Mutating an antibody Fv against an rRNA maturation factor

The surface covered by this antibody Fv, on an rRNA maturation factor from the Microgenomates group, consisted of a set of strands bearing hydrophobic and acidic side chains, an adjoining loop, and helices rich in arginine and lysine. All structures here were predicted and all binding outcomes inferred from them, with nothing measured.

Target sequence: MIRILITRQARYPTDIRELRERVKTTLTKQGVGQAEVSVALVGERKMRELAQKYLGESSKYPVHEVLSFPSSGDIAFPDSGKLTQLGDIVICYPEARKIAIKRNRMMDDVIGELAQHATLHLLGIHHD

Starting design: VH: QITLKESGPTLVKPTQTLTLTCTVSGFSLTDYMIHWIRQPPGKALEWLGVIDDDDETYYNAAFMSRLTITKDNSKNQVVLTMNNMDPVDTATYYCARLHLFRPFFDYWGQGTLVTVSS VL: DIQMTQSPSSLSASVGDRVTITCKASQDIYVELAWYQQKPGKAPKLLIYDADFRYTGVPDRFSGSGYGTDFTFTISSLQPEDIATYFCQQYYKEPFTFGQGTKLEIK

Predicted structure:
């Protein structure tokens, strides 16, 4: 069973159902059958704070459009044991909007791609 | 060891300003949003507003003209100020926390009853 | 604002009974709904989040279901310690709104 928790720091319009399915599909394609992942949509200030706190970045560094924070994997659920907690994904909504405008793309598509990329990072899959 | 505790006056006269303090322990206000929720006697809970972990506020439109939420991270305190109190504002007032990554209230204070009467 | 209509407002049942409480949202909230238990003089306690997930440490007799506008909370076998008021809450959008509550008593 895969569970995707979605939190929005401000009132950011997002197709929550599509976002959940994008992350779930990414996990299932990588062979994950049991996990819990969170996705938070945040503003620029929170993204800078997280980057400063966890990556040691100065306030002069460009705002990240997405970050991922892997966890140890300890997830509780009701019927058969605990779901594996893979970690937390943070998407900067204003930065995603800049990408959508610059590249003439739908906002939900950009958010979905950022979430997919971050989901792969939670699984330790990285490409430059 | 996670606690939230509401404190302030229990009796307020009409037209006065209510000030309530939520004191937290066992977690950081830089990691959690604090919401204020009230329950009038015999009625459903009413959401008043939030101060998030970036100190941004969002208020219920029904109360926003009278409502201010502030915080002091170094004191572990969030303060609710509500102007021009009326007997209909008689309620139990709660603070509750919500994490950036978890969209639900996992811990609440026990609440404080505020009575507004002459 | 999203209105949450909860029913029944009160309920009396025997130990061992199956108890069902419903919440209806005035608009589609997908699964963004929680259920809380509140005993007199105590802070509310989270039981169910995202409509059907039990929070950590919640007994398996408590369950939830639903999506969209119609949600159900169930206690599969009522225990004496389950005397409380139960209420739902949507977190789909602000202002967050709550059901009126169901006062559960053991007869």
């Amino acid at each position: 069973m895969i569970r995707i928790l979605i939190t929005r720091q401000a009132r950011y319009p997002t197709d929550i159902r599509e976002l959940r399915e994008r992350v779930k599909t990414t996990l299932t394609k990588q062979g994950v059958g049991q996990a819990e992942v969170s996705v938070a949509l945040v503003g620029e200030r929170k993204m800078r704070e997280l980057a400063q706190k966890y990556l040691g970045e100065s306030s002069k560094y460009p705002v990240h459009e997405v970050l991922s924070f892997p966890s140890s994997g300890d997830i509780a659920f009701p019927d058969s044991g605990k779901l594996t907690q893979l970690g937390d994904i943070v998407i900067c909504y204003p930065e995603a909007r800049k990408i959508a405008i610059k590249r003439n793309r739908m906002m939900d598509d950009v958010i979905g791609e950022l979430a997919q990329h971050a989901t792969l990072h939670l699984l330790g899959i990285h490409h430059d | 060891q996670i606690t939230l505790k509401e404190s302030g006056p229990t009796l307020v006269k009409p037209t006065q300003t209510l000030t309530l303090t939520c004191t937290v322990s066992g977690f950081s206000l830089t990691d959690y949003m604090i919401h204020w929720i009230r329950q009038p006697p015999g009625k459903a809970l009413e959401w008043l507003g939030v101060i998030d972990d970036d100190d941004e506020t969002y208020y219920n439109a029904a109360f926003m003209s009278r409502l201010t939420i502030t915080k002091d991270n170094s004191k572990n305190q969030v303060v609710l100020t509500m102007n021009n109190m009326d007997p209909v504002d008689t309620a139990t007032y709660y603070c509750a926390r919500l994490h950036l990554f978890r969209p639900f209230f996992d811990y609440w204070g026990q609440g404080t009853l505020v009575t507004v009467s002459s | 604002d999203i209105q949450m209509t909860q029913s029944p407002s009160s309920l009396s049942a025997s130990v061992g009974d199956r108890v069902t409480i419903t919440c209806k949202a005035s608009q589609d909230i997908y699964v963004e709904l929680a259920w809380y238990q509140q005993k007199p003089g105590k802070a509310p306690k989270l039981l169910i989040y995202d409509a059907d997930f039990r929070y950590t440490g919640v007994p398996d007799r408590f369950s939830g279901s639903g999506y969209g506008t119609d949600f159900t909370f169930t206690i599969s076998s009522l225990q004496p310690e389950d005397i409380a008021t139960y209420f739902c809450q949507q977190y789909y959008k602000e202002p967050f709104t709550f059901g009126q509550g169901t006062k559960l008593e053991i007869k």

The prefixes H: and L: mark the binder's heavy and light chains, and unprefixed residues belong to the target. Numbering runs sequentially along each chain and follows no antibody scheme. Each mutant was made from, and compared with, the template, meaning the best design up to that point.

L:F53→Q, in CDR-L2, was predicted to be severely damaging. The phenylalanine had rested against M1, R3 and L83, and the mutant could not be placed reliably on the target. A flexible, polar glutamine was probably a poor substitute for the ring's broad nonpolar face.

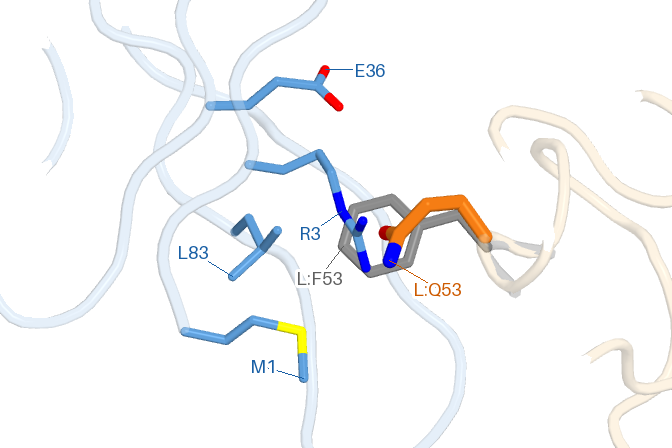
L:F53→Q laid onto the template's pose, with the old side chain in gray, the new in orange, and target residues M1, R3, E36 and L83 in blue. Each close-up shows one of several predicted models, with close polar atoms joined by dashes; the text counts only contacts that most of the models share.

The predicted effect of H:D53→G, in CDR-H2, was strongly negative. The aspartate had hydrogen-bonded to Q9 and lain against K46, forming a salt bridge with it. Glycine has no side chain for either job and may also have loosened the loop. No dependable binding mode emerged.

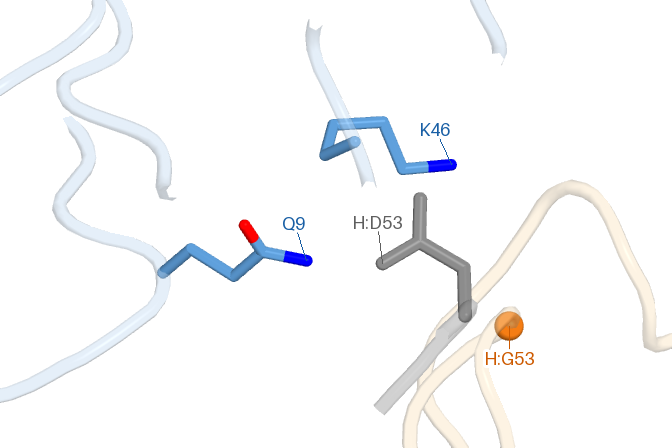
H:D53→G laid onto the template's pose, beside Q9 and K46.

The framework mutant L:Y49→L underperformed badly in silico. Tyrosine had covered L5 on the target while hydrogen-bonding to E36. Leucine is hydrophobic too, but lacks the reach and the hydroxyl, a plausible reason why the mutant's placement became uncertain.

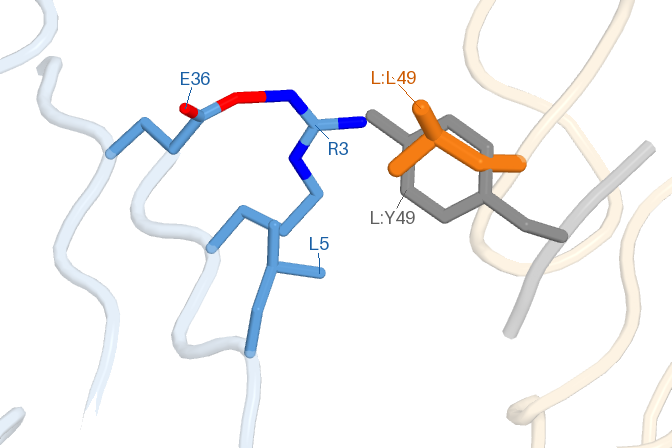
L:Y49→L with target residues R3, L5 and E36.

L:Y91→K, in CDR-L3, was predicted to be advantageous, and the mutant became the template. The tyrosine had made no consistent contact, and the lysine sat near the like-charged R20, so local contacts did not explain the gain. Elsewhere, H:R102 traded its salt bridge with D88 for one with E36 and settled against the target's L5. L:Y30 gained a hydrogen bond to E21, while L:F53 left L83. The benefit may have been indirect.

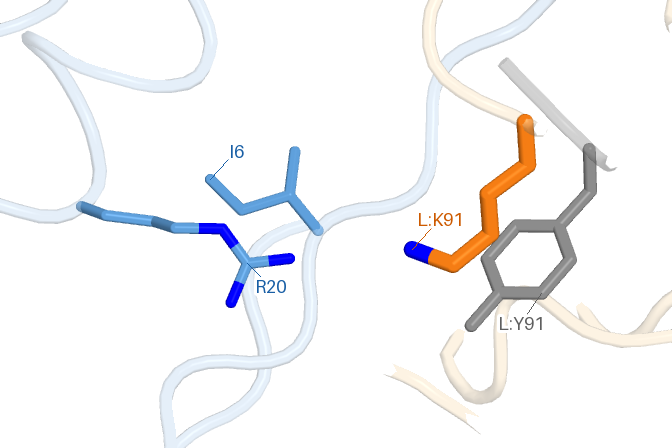
L:Y91→K with I6 and R20.

In CDR-L1, L:V31→I was predicted to be tolerated but brought no gain, so the template stood. Valine had only grazed R20, whereas the longer isoleucine packed against it. Meanwhile, H:D55 lost a salt bridge with R45. The added packing was perhaps too modest to matter.

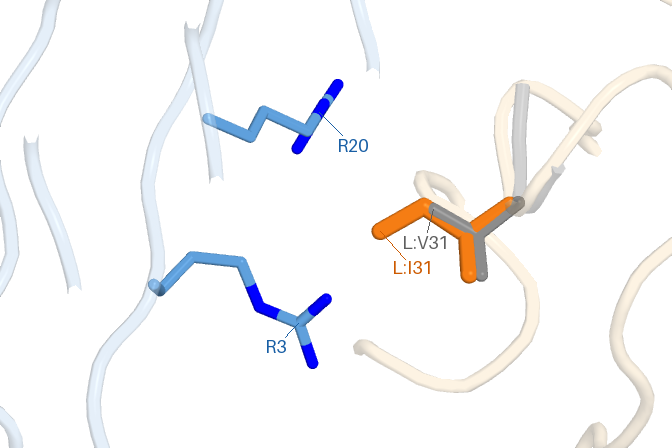
L:V31→I with R3 and R20.

L:R54→L, in CDR-L2, performed about as well as the template in silico and was not kept. The arginine had no stable partner on the target, and leucine merely brushed S80, suggesting a peripheral position. Gains elsewhere, including a hydrogen bond from L:Y49 to E36, came with losses, including that from L:Y30 to E21.

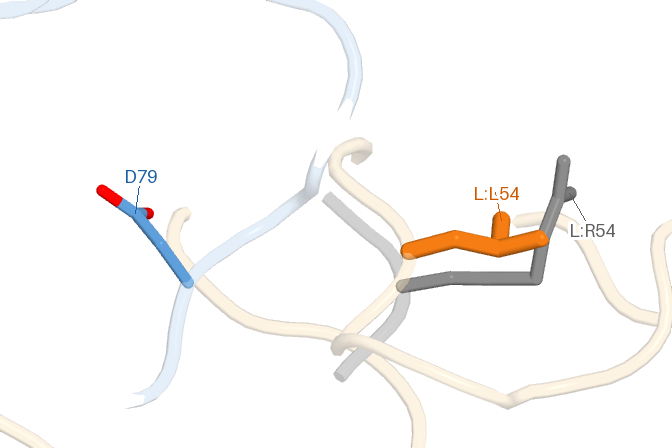
L:R54→L with D79.

The CDR-H2 mutant H:Y58→N outperformed the template in silico and replaced it. Tyrosine had leaned on A10, which the smaller asparagine scarcely reached. H:D54 gained a salt bridge with R45, though it also approached the like-charged E49, and H:R102 regained D88. Contacts of H:D52 with Q9, L:Y30 with E21 and L:E94 with R8 were lost. Removing the ring may have let the acidic loop sit better against the basic helix.

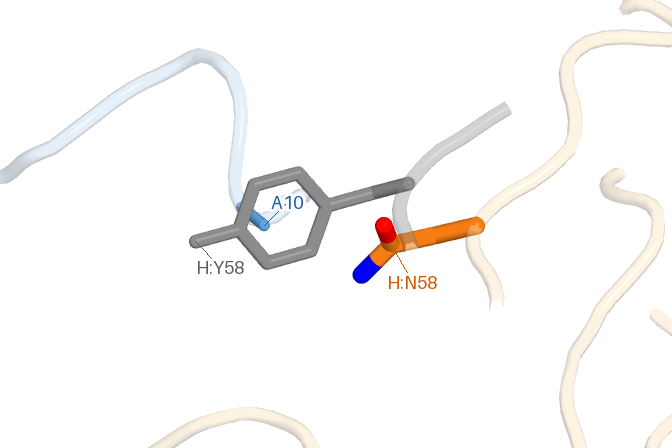
H:Y58→N with A10.

For H:P103→A, in CDR-H3, the predicted effect was sharply negative. Proline had nestled against I6 and T7, but alanine kept only a glancing contact with T7, and the binder shifted. New salt bridges formed from H:D31 to K46 and from H:D54 to R11, while H:D54 lost its packing with K46 and H:F101 left S38. Proline restricts the backbone, so it probably shaped the loop as well as filling space.

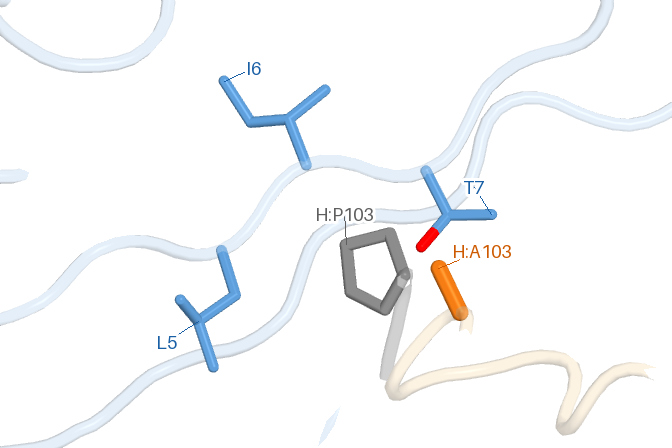
H:P103→A with target residues L5, I6 and T7.

H:F101→S, in the same loop, had a roughly neutral predicted effect and was not carried forward. The ring had covered S38, A40, D88 and V90. Serine instead touched F77 and made a backbone hydrogen bond to T7. H:L100 lost its contacts with T7, A40 and V42, but H:H99 reached F77 and P78, and H:R102 gained a backbone hydrogen bond to T7. This rearrangement apparently compensated, so a well-packed residue need not be indispensable.

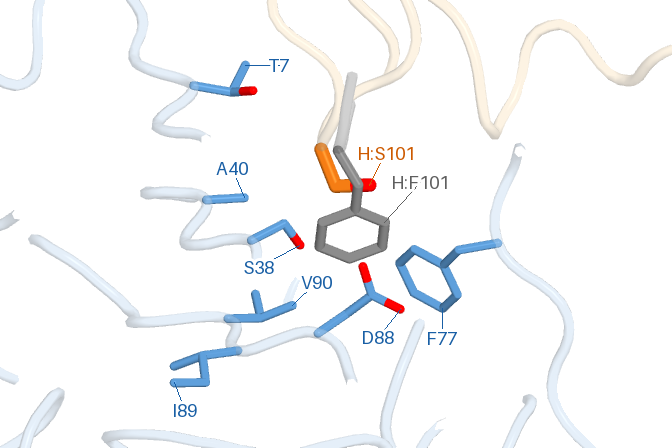
H:F101→S with T7, S38, A40, F77, D88 and V90.

L:Y49→R, in the framework, was predicted to be damaging. Tyrosine's packing against the target's L5 gave way to a salt bridge with E36 and a hydrogen bond to S80. The binder moved, and although L:D50 gained contacts, H:R102 lost both L5 and E36. The two arginines may have competed for one carboxylate. With leucine also unfavorable, this position seemed to prefer tyrosine's flat ring.

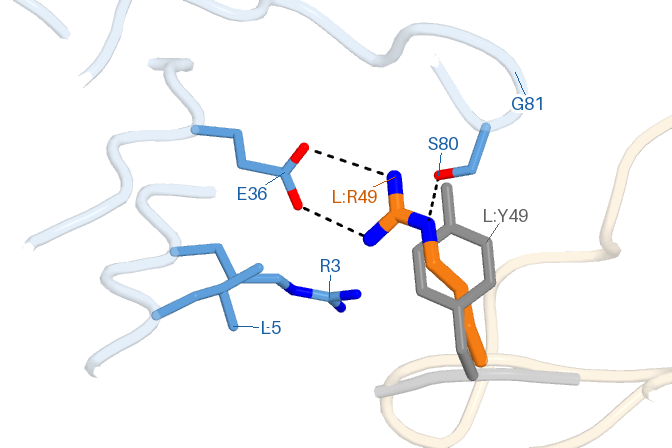
L:Y49→R with the template laid onto the mutant's pose, showing target residues R3, L5, E36, S80 and G81.

The CDR-H3 mutant H:R102→I underperformed in silico. Arginine had lain along the target's L5, I75 and F77 while pairing with E36 and D88. Isoleucine contacted P78 and D79 instead. Neighboring binder residues gained some packing, but apparently too little to make up for the lost reach and charge.

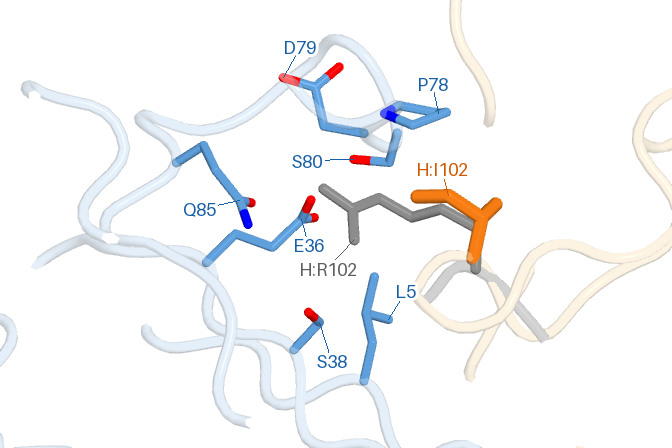
H:R102→I with target residues including L5, E36, P78 and D79.

H:H99→S, also in CDR-H3, was predicted to be tolerated, with no advantage to justify a new template. Histidine and serine each only skimmed T7, so there was probably little to lose.

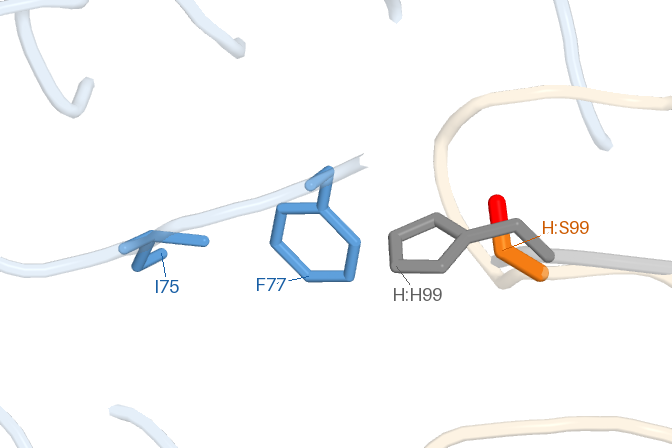
H:H99→S with I75 and F77.

The predicted effect of H:R102→A was negative. Alanine hardly reached T7 and P78, and it gave up arginine's packing and salt bridges with E36 and D88. Since both a small and a bulky nonpolar replacement fell short, this acidic patch appeared to favor a long, positively charged side chain.

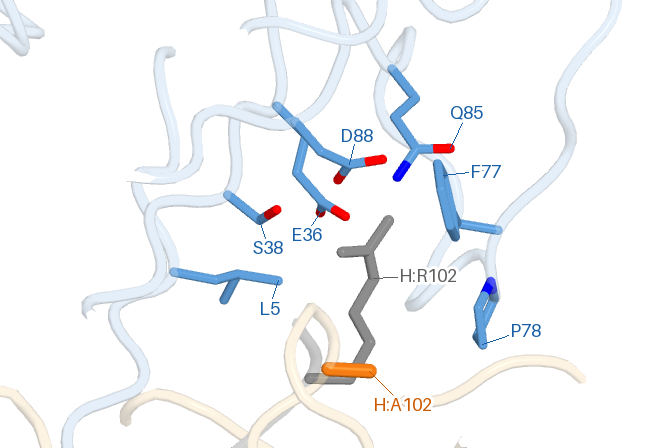
H:R102→A with target residues including L5, E36, F77, P78 and D88.

L:V31→W, in CDR-L1, had a positive predicted effect and entered the template. Where valine had just grazed R20, tryptophan spread across I16, R17 and R20. L:Y30 moved from R20 to I16, L:E32 switched its salt bridge from R20 to R8, L:D52 paired with R3, and L:D28 lost R17. Given that isoleucine had changed little, the gain plausibly came from a ring wide enough to cover this helix face, including the arginines' nonpolar stems.

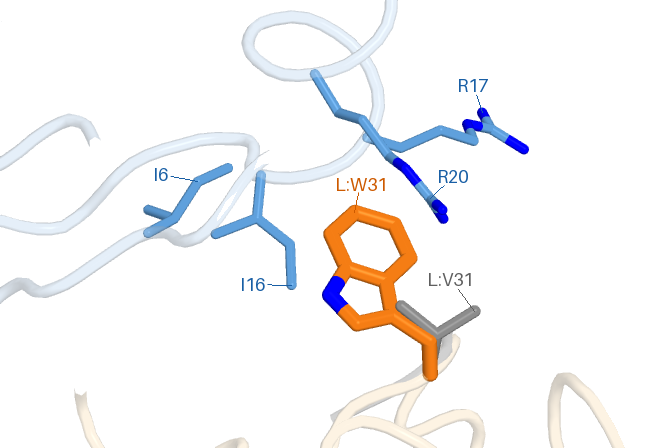
L:V31→W with I6, I16, R17 and R20.

L:D52→S, in CDR-L2, roughly matched the template in silico and was not adopted. The aspartate's salt bridge with R3 disappeared, and serine found no lasting partner. L:F53 also slipped off L83, but L:Y49 gained a hydrogen bond to R3, which may have offset the losses.

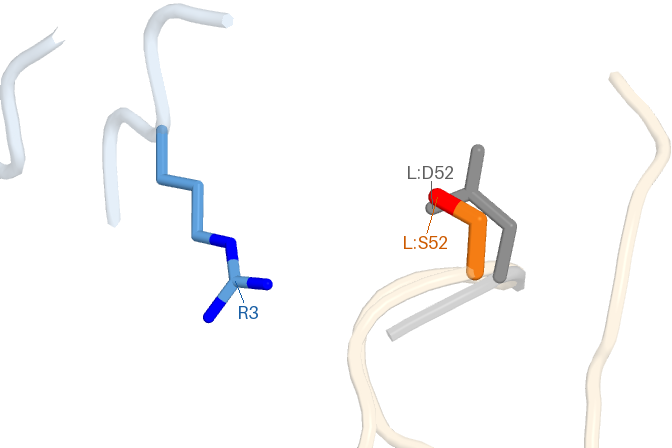
L:D52→S with R3.

The best design overall combined L:Y91→K, H:Y58→N and L:V31→W. It far outperformed the starting design in silico, and its interface was predicted with confidence.

Final design: VH: QITLKESGPTLVKPTQTLTLTCTVSGFSLTDYMIHWIRQPPGKALEWLGVIDDDDETNYNAAFMSRLTITKDNSKNQVVLTMNNMDPVDTATYYCARLHLFRPFFDYWGQGTLVTVSS VL: DIQMTQSPSSLSASVGDRVTITCKASQDIYWELAWYQQKPGKAPKLLIYDADFRYTGVPDRFSGSGYGTDFTFTISSLQPEDIATYFCQQKYKEPFTFGQGTKLEIK

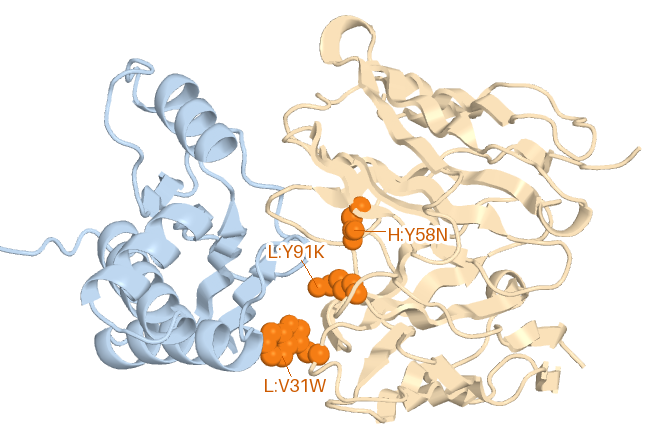
The final complex, with the target in pale blue, the binder in pale orange and side chains that differ from the start as orange spheres.

Taken together, the predictions favored aromatic side chains at L:49 and L:53 over the target's strands, and a broad tryptophan at L:31 against I16, R17 and R20. They favored aspartate at H:53 beside K46, arginine at H:102 within reach of E36 and D88, and proline at H:103 against T7. Lysine at L:91 and asparagine at H:58 were preferred to tyrosine, probably for indirect reasons, while H:99, H:101, L:52 and L:54 each tolerated the one substitution tried. The changes to avoid, according to the predictions, were removing the rings at L:49 and L:53, stripping the charged side chains from H:53 and H:102, and giving up the proline in CDR-H3.